# Swaps in a nanobody against a Chloroflexota ester cyclase

The target was an ester cyclase from a Chloroflexota bacterium.

Target sequence: MSAQANAALAHKIYQLFNENKLDAVLALATEDVEIILVPCGQTFHGREGFREFMESFKRAFPDILITDIIHQIATDDAVVNEFKASGAHTGPLMTPVIKLPPTGRTVGFTACEVWEIRDGKLAILRNYQDVAGILRQLGVSV

Starting nanobody, numbered sequentially along the chain: DVQLVESGGGLVQPGGSLRLSCAASESISSILALAWYRQGPGEQRELVAVITQGGRTNYADSVKGRFTISRDNAKNMVYLLMSNLRPEDTAVYYCNRDFGGPWGQGTQVTVSS

Predicted complex (target, then binder):
């Protein structure tokens, strides 16, 4: 795929995530997609794993939105997306490295995702986040 | 950067209505989410309503059923239709595309008994 098509794919996936159209997101990923949540040392396998990845954020932050794509670099087989997101911590935040009951606090966070594209679909996603910044906003000493 | 300018505020009696407008300096059609915030006297700024690029909306509990957010991509406008206004809705209202600002001057809504 062209760099422009891969950039448009990233925008579409983020748009669909914001619309809670998770089945449509999964259809834009390969069946064997790999999602790597780097700060937590966690990998999600296949479309079902990708669903769990997205649902874990929506459970912790039911109103989560990706609000702005700050910077994007696209090639014929990869996209790097730097984006802002926000949400209120009104559900449990459960990861291998932290378990935090709802705080009621609103957070803004910046993430960087490195995508590998195969046959016009998302094949690998590596997610990097400022976890220390998120925890500070949630009132956790870091 | 897209500049967002709020207008349409004013003085209104309880139970009244106002429509706030947010004019964008550039196209909003690709903006993933647009929101209205408000800040009352001595209060922290709070999220009031959000509309996504695909039209999904979300509202603060305090305004559900009374406020409606909309966007007109052709006119580069975001609106907040406020009905059944209450004194606690008195605030400066801000339109924004992301969580942290920058913030414009806002538009004052005053609901007086």

All structures were computer models, and the effects on binding were predicted from them rather than measured.

## Round 1: Gln53Ser + Asp98Tyr

Together, Gln53Ser in CDR2 and Asp98Tyr in CDR3 were predicted to improve binding, and the double variant became the parent. Asp98 had formed a salt bridge with the target's Lys84 but sat near the like charge of its Asp68. Tyr98 instead lay against target Leu65, Thr67 and Ser86 and hydrogen-bonded to the side chain and backbone of Asp63. Ser53 gave up the glutamine's hydrogen bond to target His11 and only grazed Gln15.

Elsewhere, the nanobody's Leu32 left target Tyr14 and Gln15 and made a main-chain hydrogen bond with Thr67, while nanobody Ala33 and Thr52 replaced Val50 against target Leu65. Trading a repelled charge for a well-seated ring plausibly helped, but neither swap was tested alone.

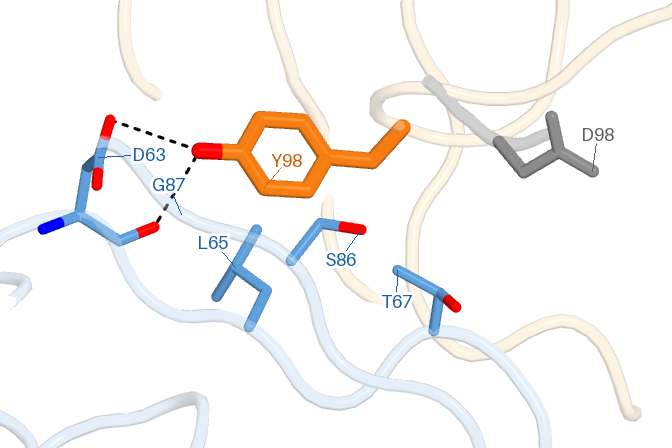
Asp98Tyr near target Asp63, Leu65, Thr67 and Ser86, with the old binder laid onto the new pose, the old side chain gray, the new one orange and target residues blue. In every panel, a dashed line is a polar contact in that particular model; the description keeps to bonds found in a majority of the models.

## Round 2: Ser53Leu

Ser53Leu in CDR2 was predicted to impair binding severely, so the serine stayed. Leucine packed against Gln15 on the target's helix, which serine had hardly reached, and the nanobody's Leu32 and Val50 regained earlier contacts. However, its Tyr98 lost the hydrogen bonds to target Asp63 and the packing on Leu65. The added bulk may have shifted the nanobody, buying contact near the helix at the expense of CDR3.

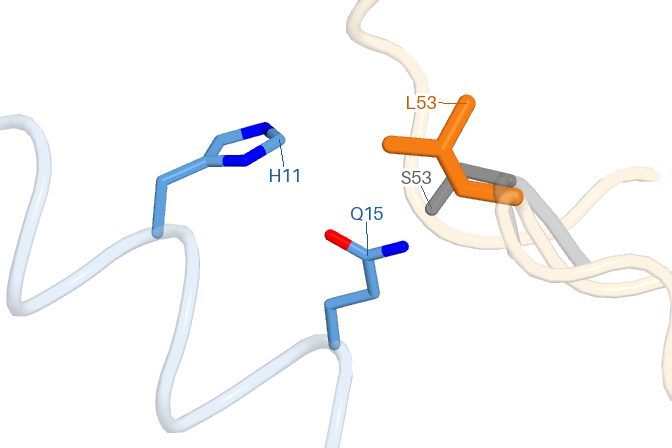
Ser53Leu beside target His11 and Gln15.

## Round 3: Gly54Asn

The CDR2 swap Gly54Asn was predicted to impair binding greatly and was dropped. In the parent, the glycine backbone hydrogen-bonded to target Glu19. The variant could not be placed reliably, so its contacts were unknown. A side chain here may have crowded the helix or disfavored a loop shape that glycine adopts easily.

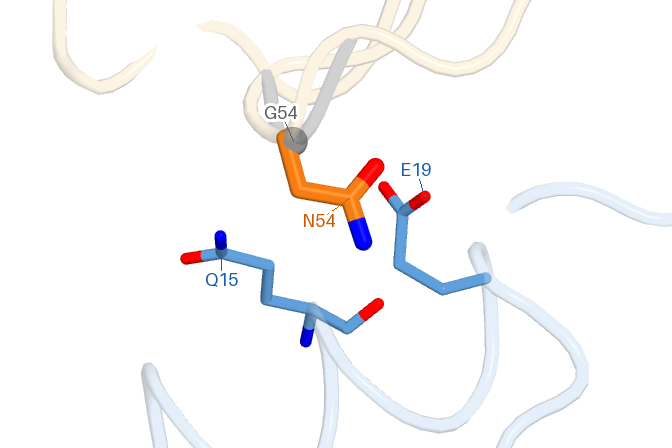
Gly54Asn laid onto the parent's pose, near target Gln15 and Glu19.

## Round 4: Tyr98Lys

In CDR3, Tyr98Lys was predicted to impair binding sharply, and the parent kept its tyrosine. Lysine still reached the backbone of target Asp63, lay along Leu65 and Thr67, and even hydrogen-bonded to Ser86. It lost the bond to the Asp63 side chain, however, and the nanobody's Phe99 slid from target Gly87 and Thr106 toward Lys84 and Gly108. A flexible, charged chain was probably a poor substitute for a flat ring on these strands.

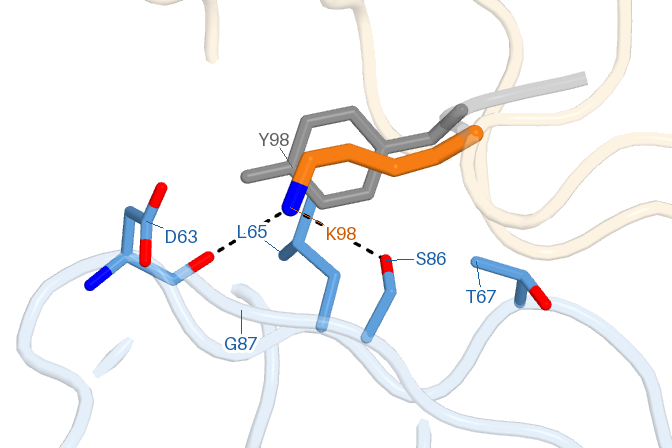
Tyr98Lys among target Asp63, Leu65, Thr67 and Ser86.

## Round 5: Ile31Leu + Tyr98Gly

Combining Ile31Leu in CDR1 with Tyr98Gly in CDR3 was predicted to impair binding heavily, and neither was kept. Ile31 had only brushed target Thr67, whereas Tyr98 had linked the target's Asp63 loop to the adjoining strands. No dependable pose emerged. Removing the ring was the obvious suspect, although the change in branching at position 31 could also have contributed.

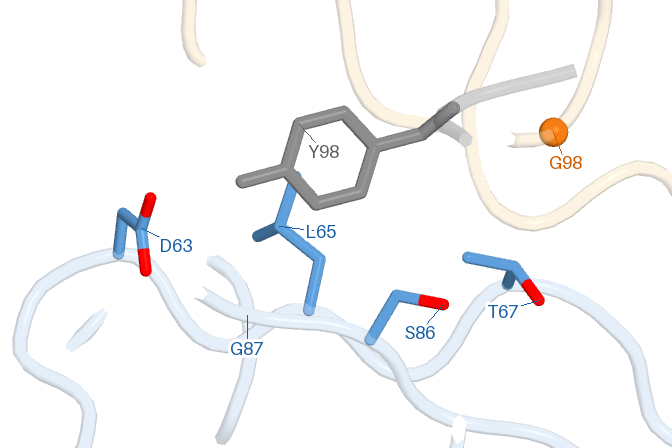
Tyr98Gly laid onto the parent's pose, with target Asp63, Leu65, Thr67 and Ser86.

## Round 6: Gly54Asp + Tyr98Ser

Gly54Asp + Tyr98Ser, spanning CDR2 and CDR3, was predicted to impair binding severely and was discarded. The variant's placement was uncertain. In the parent's geometry, Asp54 would have brought a negative charge near target Glu19, and Ser98 would have been too short to reproduce tyrosine's contacts with target Asp63 and Leu65. The two effects could not be separated.

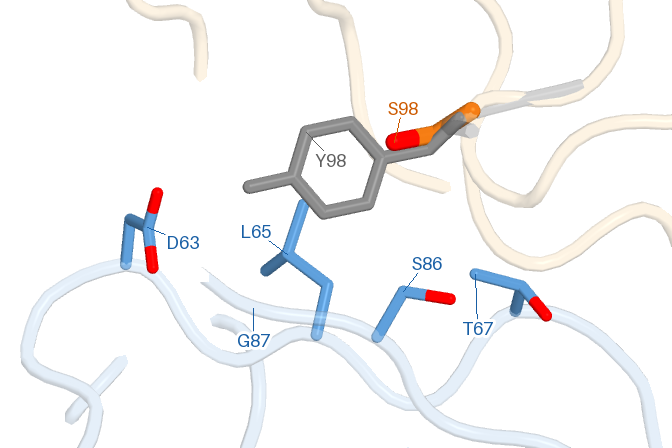
Tyr98Ser laid onto the parent's pose, with target Asp63, Leu65, Thr67 and Ser86.

## Round 7: Ile31Ser

On its own, Ile31Ser was predicted to impair binding greatly, leaving the parent unchanged. The modelled complex had no trustworthy arrangement, and isoleucine's glancing contact with target Thr67 did not explain so large an effect. Its hydrophobic side chain may have supported CDR1 internally, positioning the neighboring residues against the target.

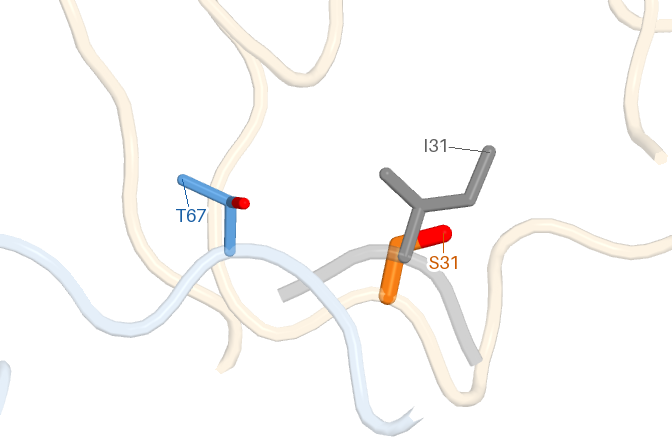
Ile31Ser next to target Thr67.

## Round 8: Gly54Ile

Gly54Ile was predicted to impair binding by a wide margin and was set aside. Without a reliable pose, the fate of the backbone bond to target Glu19 could not be read. A hydrophobic residue had now fared like polar asparagine, suggesting a problem of space or backbone geometry more than polarity.

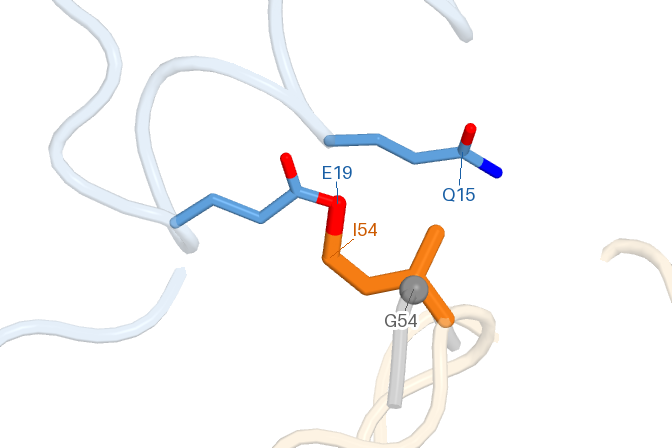
Gly54Ile beside target Gln15 and Glu19.

## Round 9: Phe99Ile

The CDR3 swap Phe99Ile was predicted to impair binding strongly and went no further. Phenylalanine had covered target Ser86, Gly87 and Thr106. Isoleucine held Ser86 and Thr106 but missed Gly87, and the nanobody's Thr52 lost its hydrogen bond to target Glu19. A shorter side chain that branches next to the backbone was perhaps unable to lie across the whole patch.

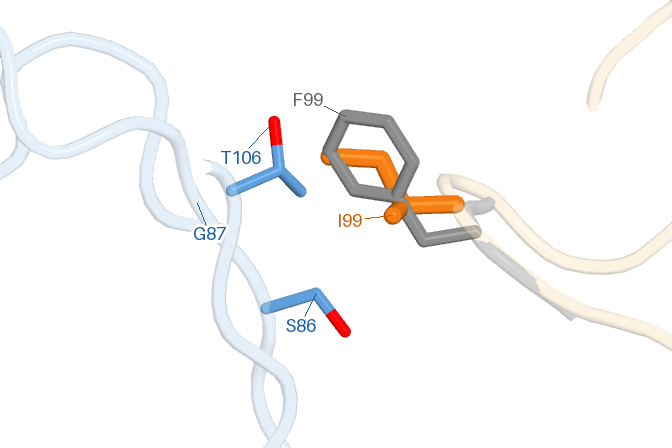
Phe99Ile with target Ser86, Gly87 and Thr106.

## Round 10: Phe99Met

At the same position, Phe99Met was predicted to improve binding, and it joined the parent. Methionine rested on target Ser86, Gly87 and Thr106 just as phenylalanine had, so the contacts alone did not explain the gain. Its unbranched, flexible chain may have offered the reach that isoleucine lacked while following the surface more closely than a rigid ring.

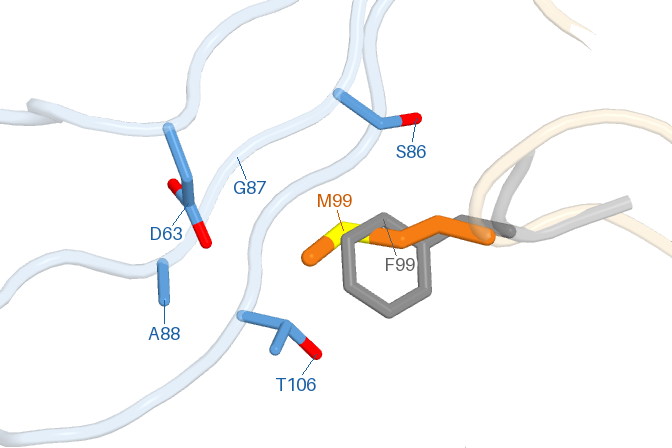
Phe99Met with target Asp63, Ser86, Gly87, Ala88 and Thr106.

## Round 11: Arg56Ser

Predicted binding was essentially unchanged by Arg56Ser in CDR2, and the parent retained arginine. Arg56 had hydrogen-bonded to the backbone of target Asn18 and leaned on Glu19. Serine merely skimmed Glu19, and the nanobody's Thr52 came off target Leu65. These contacts apparently added little on balance, perhaps because ordering and desolvating an arginine has its own cost.

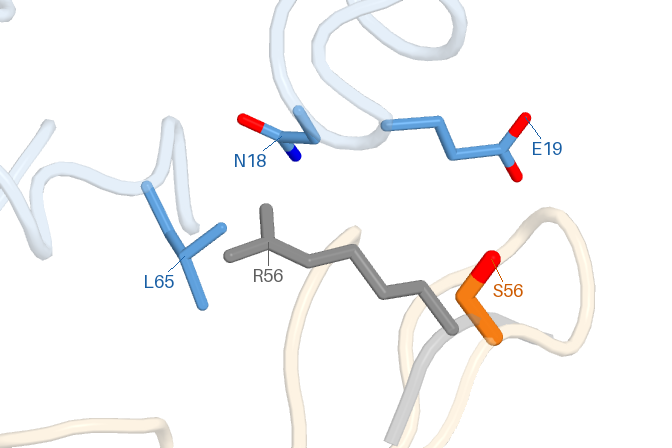
Arg56Ser near target Asn18, Glu19 and Leu65.

## Round 12: Asn58Arg

Asn58Arg, also in CDR2, was predicted to leave binding about the same and was not adopted. Asparagine had made no consistent contact, and arginine only just reached target Asp63. The opposite charges formed no salt bridge, which fitted a position at the rim of the interface.

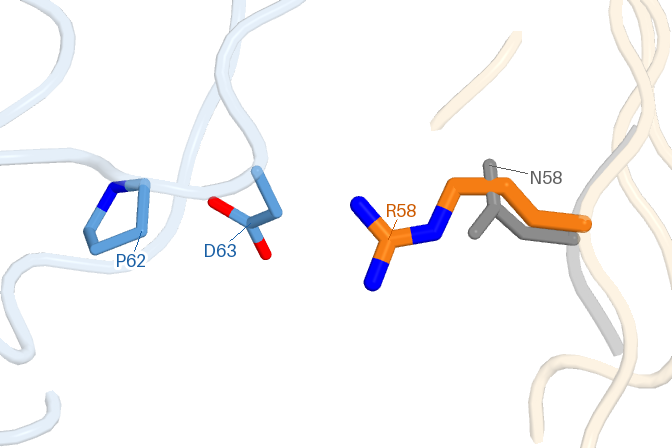
Asn58Arg near target Pro62 and Asp63.

## Round 13: Ala33Ile

In CDR1, Ala33Ile was predicted to impair binding drastically, so alanine remained. Ala33 had nestled against target Leu65 and Thr67, while the isoleucine variant found no convincing pose. There was probably room for little more than a methyl group, and a larger side chain could have pushed CDR1 off the target strand.

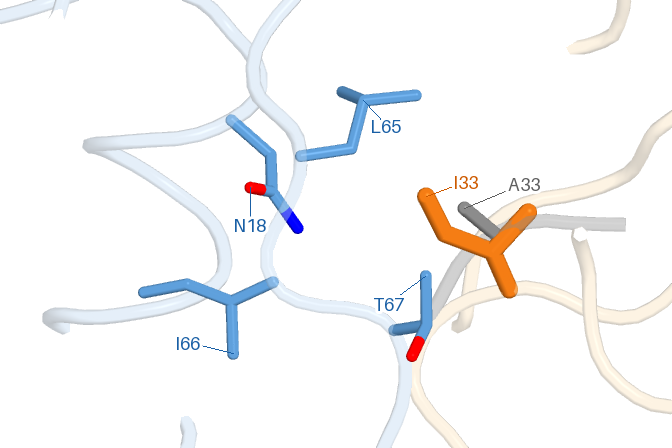
Ala33Ile with target Asn18, Leu65, Ile66 and Thr67.

## Round 14: Ser30Ala

Ser30Ala in CDR1 made no appreciable difference to predicted binding and was not carried forward. Both residues formed the same main-chain hydrogen bond with target Ile69. That bond needed no particular side chain, and the serine hydroxyl seemed dispensable.

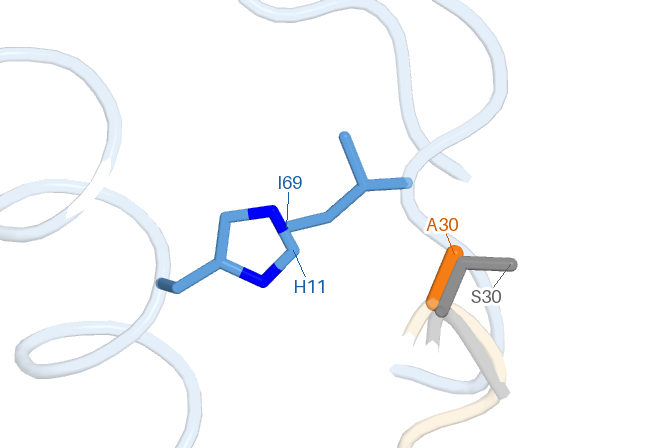
Ser30Ala beside target His11 and Ile69.

## Round 15: Gly54Ser

Gly54Ser was predicted to impair binding severely, and glycine stayed. Serine hydrogen-bonded to target Glu19 and packed against it, where glycine had offered a backbone bond, so the contacts gave no clear reason for the loss. That even a small side chain was so costly suggested that this part of CDR2 depended on glycine's conformational freedom.

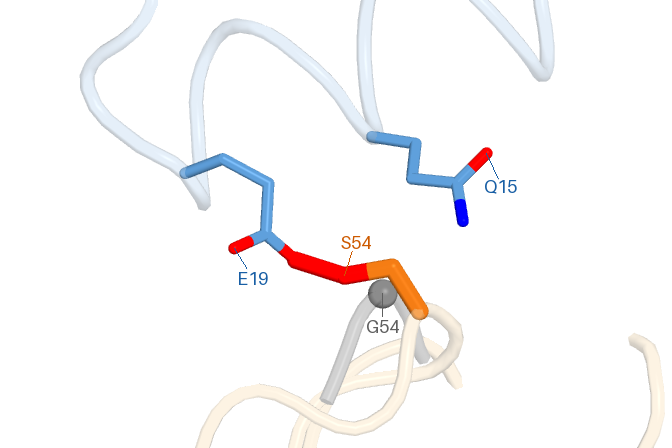
Gly54Ser beside target Gln15 and Glu19.

## Round 16: Ser30Asn

The CDR1 swap Ser30Asn was predicted to improve binding and was kept. Asparagine preserved the main-chain bond with target Ile69, packed against that residue and added a hydrogen bond to target His11. Since alanine had changed little, the gain probably came from an amide long enough to reach the helix while the backbone stayed paired with the strand.

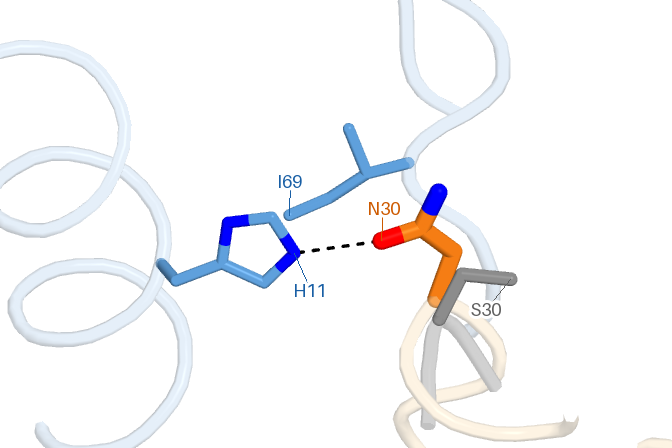
Ser30Asn beside target His11 and Ile69.

## Ser30Asn + Gln53Ser + Asp98Tyr + Phe99Met

The best design carried these four swaps, which together were predicted to improve binding greatly over the starting nanobody. Its interface was modelled with confidence.

Final sequence: DVQLVESGGGLVQPGGSLRLSCAASESISNILALAWYRQGPGEQRELVAVITSGGRTNYADSVKGRFTISRDNAKNMVYLLMSNLRPEDTAVYYCNRYMGGPWGQGTQVTVSS

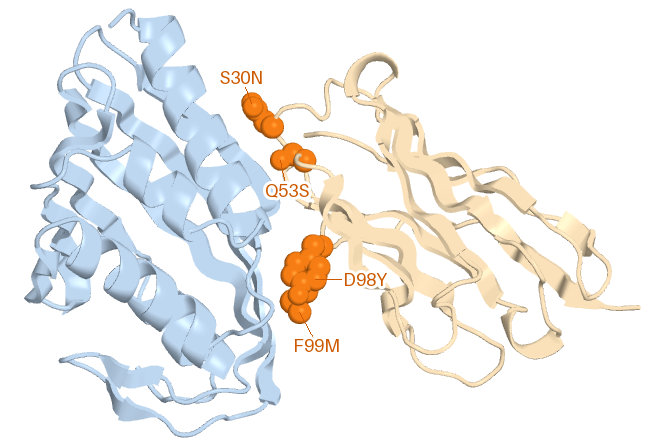
The final complex, with the target pale blue, the nanobody pale orange and the side chains that differ from the start as orange spheres.

## What this target wanted from a binder

The predictions favored a CDR1 paired with the target's strand, with the backbones of nanobody Asn30 and Leu32 bonded to target Ile69 and Thr67. That loop did best with an amide at position 30 reaching target His11, isoleucine retained at 31 and a small alanine at 33.

In CDR3, they favored tyrosine at 98, whose ring and hydroxyl suited target Leu65, Thr67, Ser86 and Asp63, and a long, unbranched methionine at 99 across target Ser86, Gly87 and Thr106. The nanobody's Arg97 formed a salt bridge with target Asp68 but, like Leu32, was never varied. In CDR2, they favored glycine at 54 against target Glu19 and serine over leucine at 53, while positions 56 and 58 tolerated the swaps tried.

The changes to avoid, by these predictions, were any of the side chains tried at 54, hydrophobic bulk at 33 or 53, serine at 31, isoleucine at 99 and loss of the tyrosine at 98.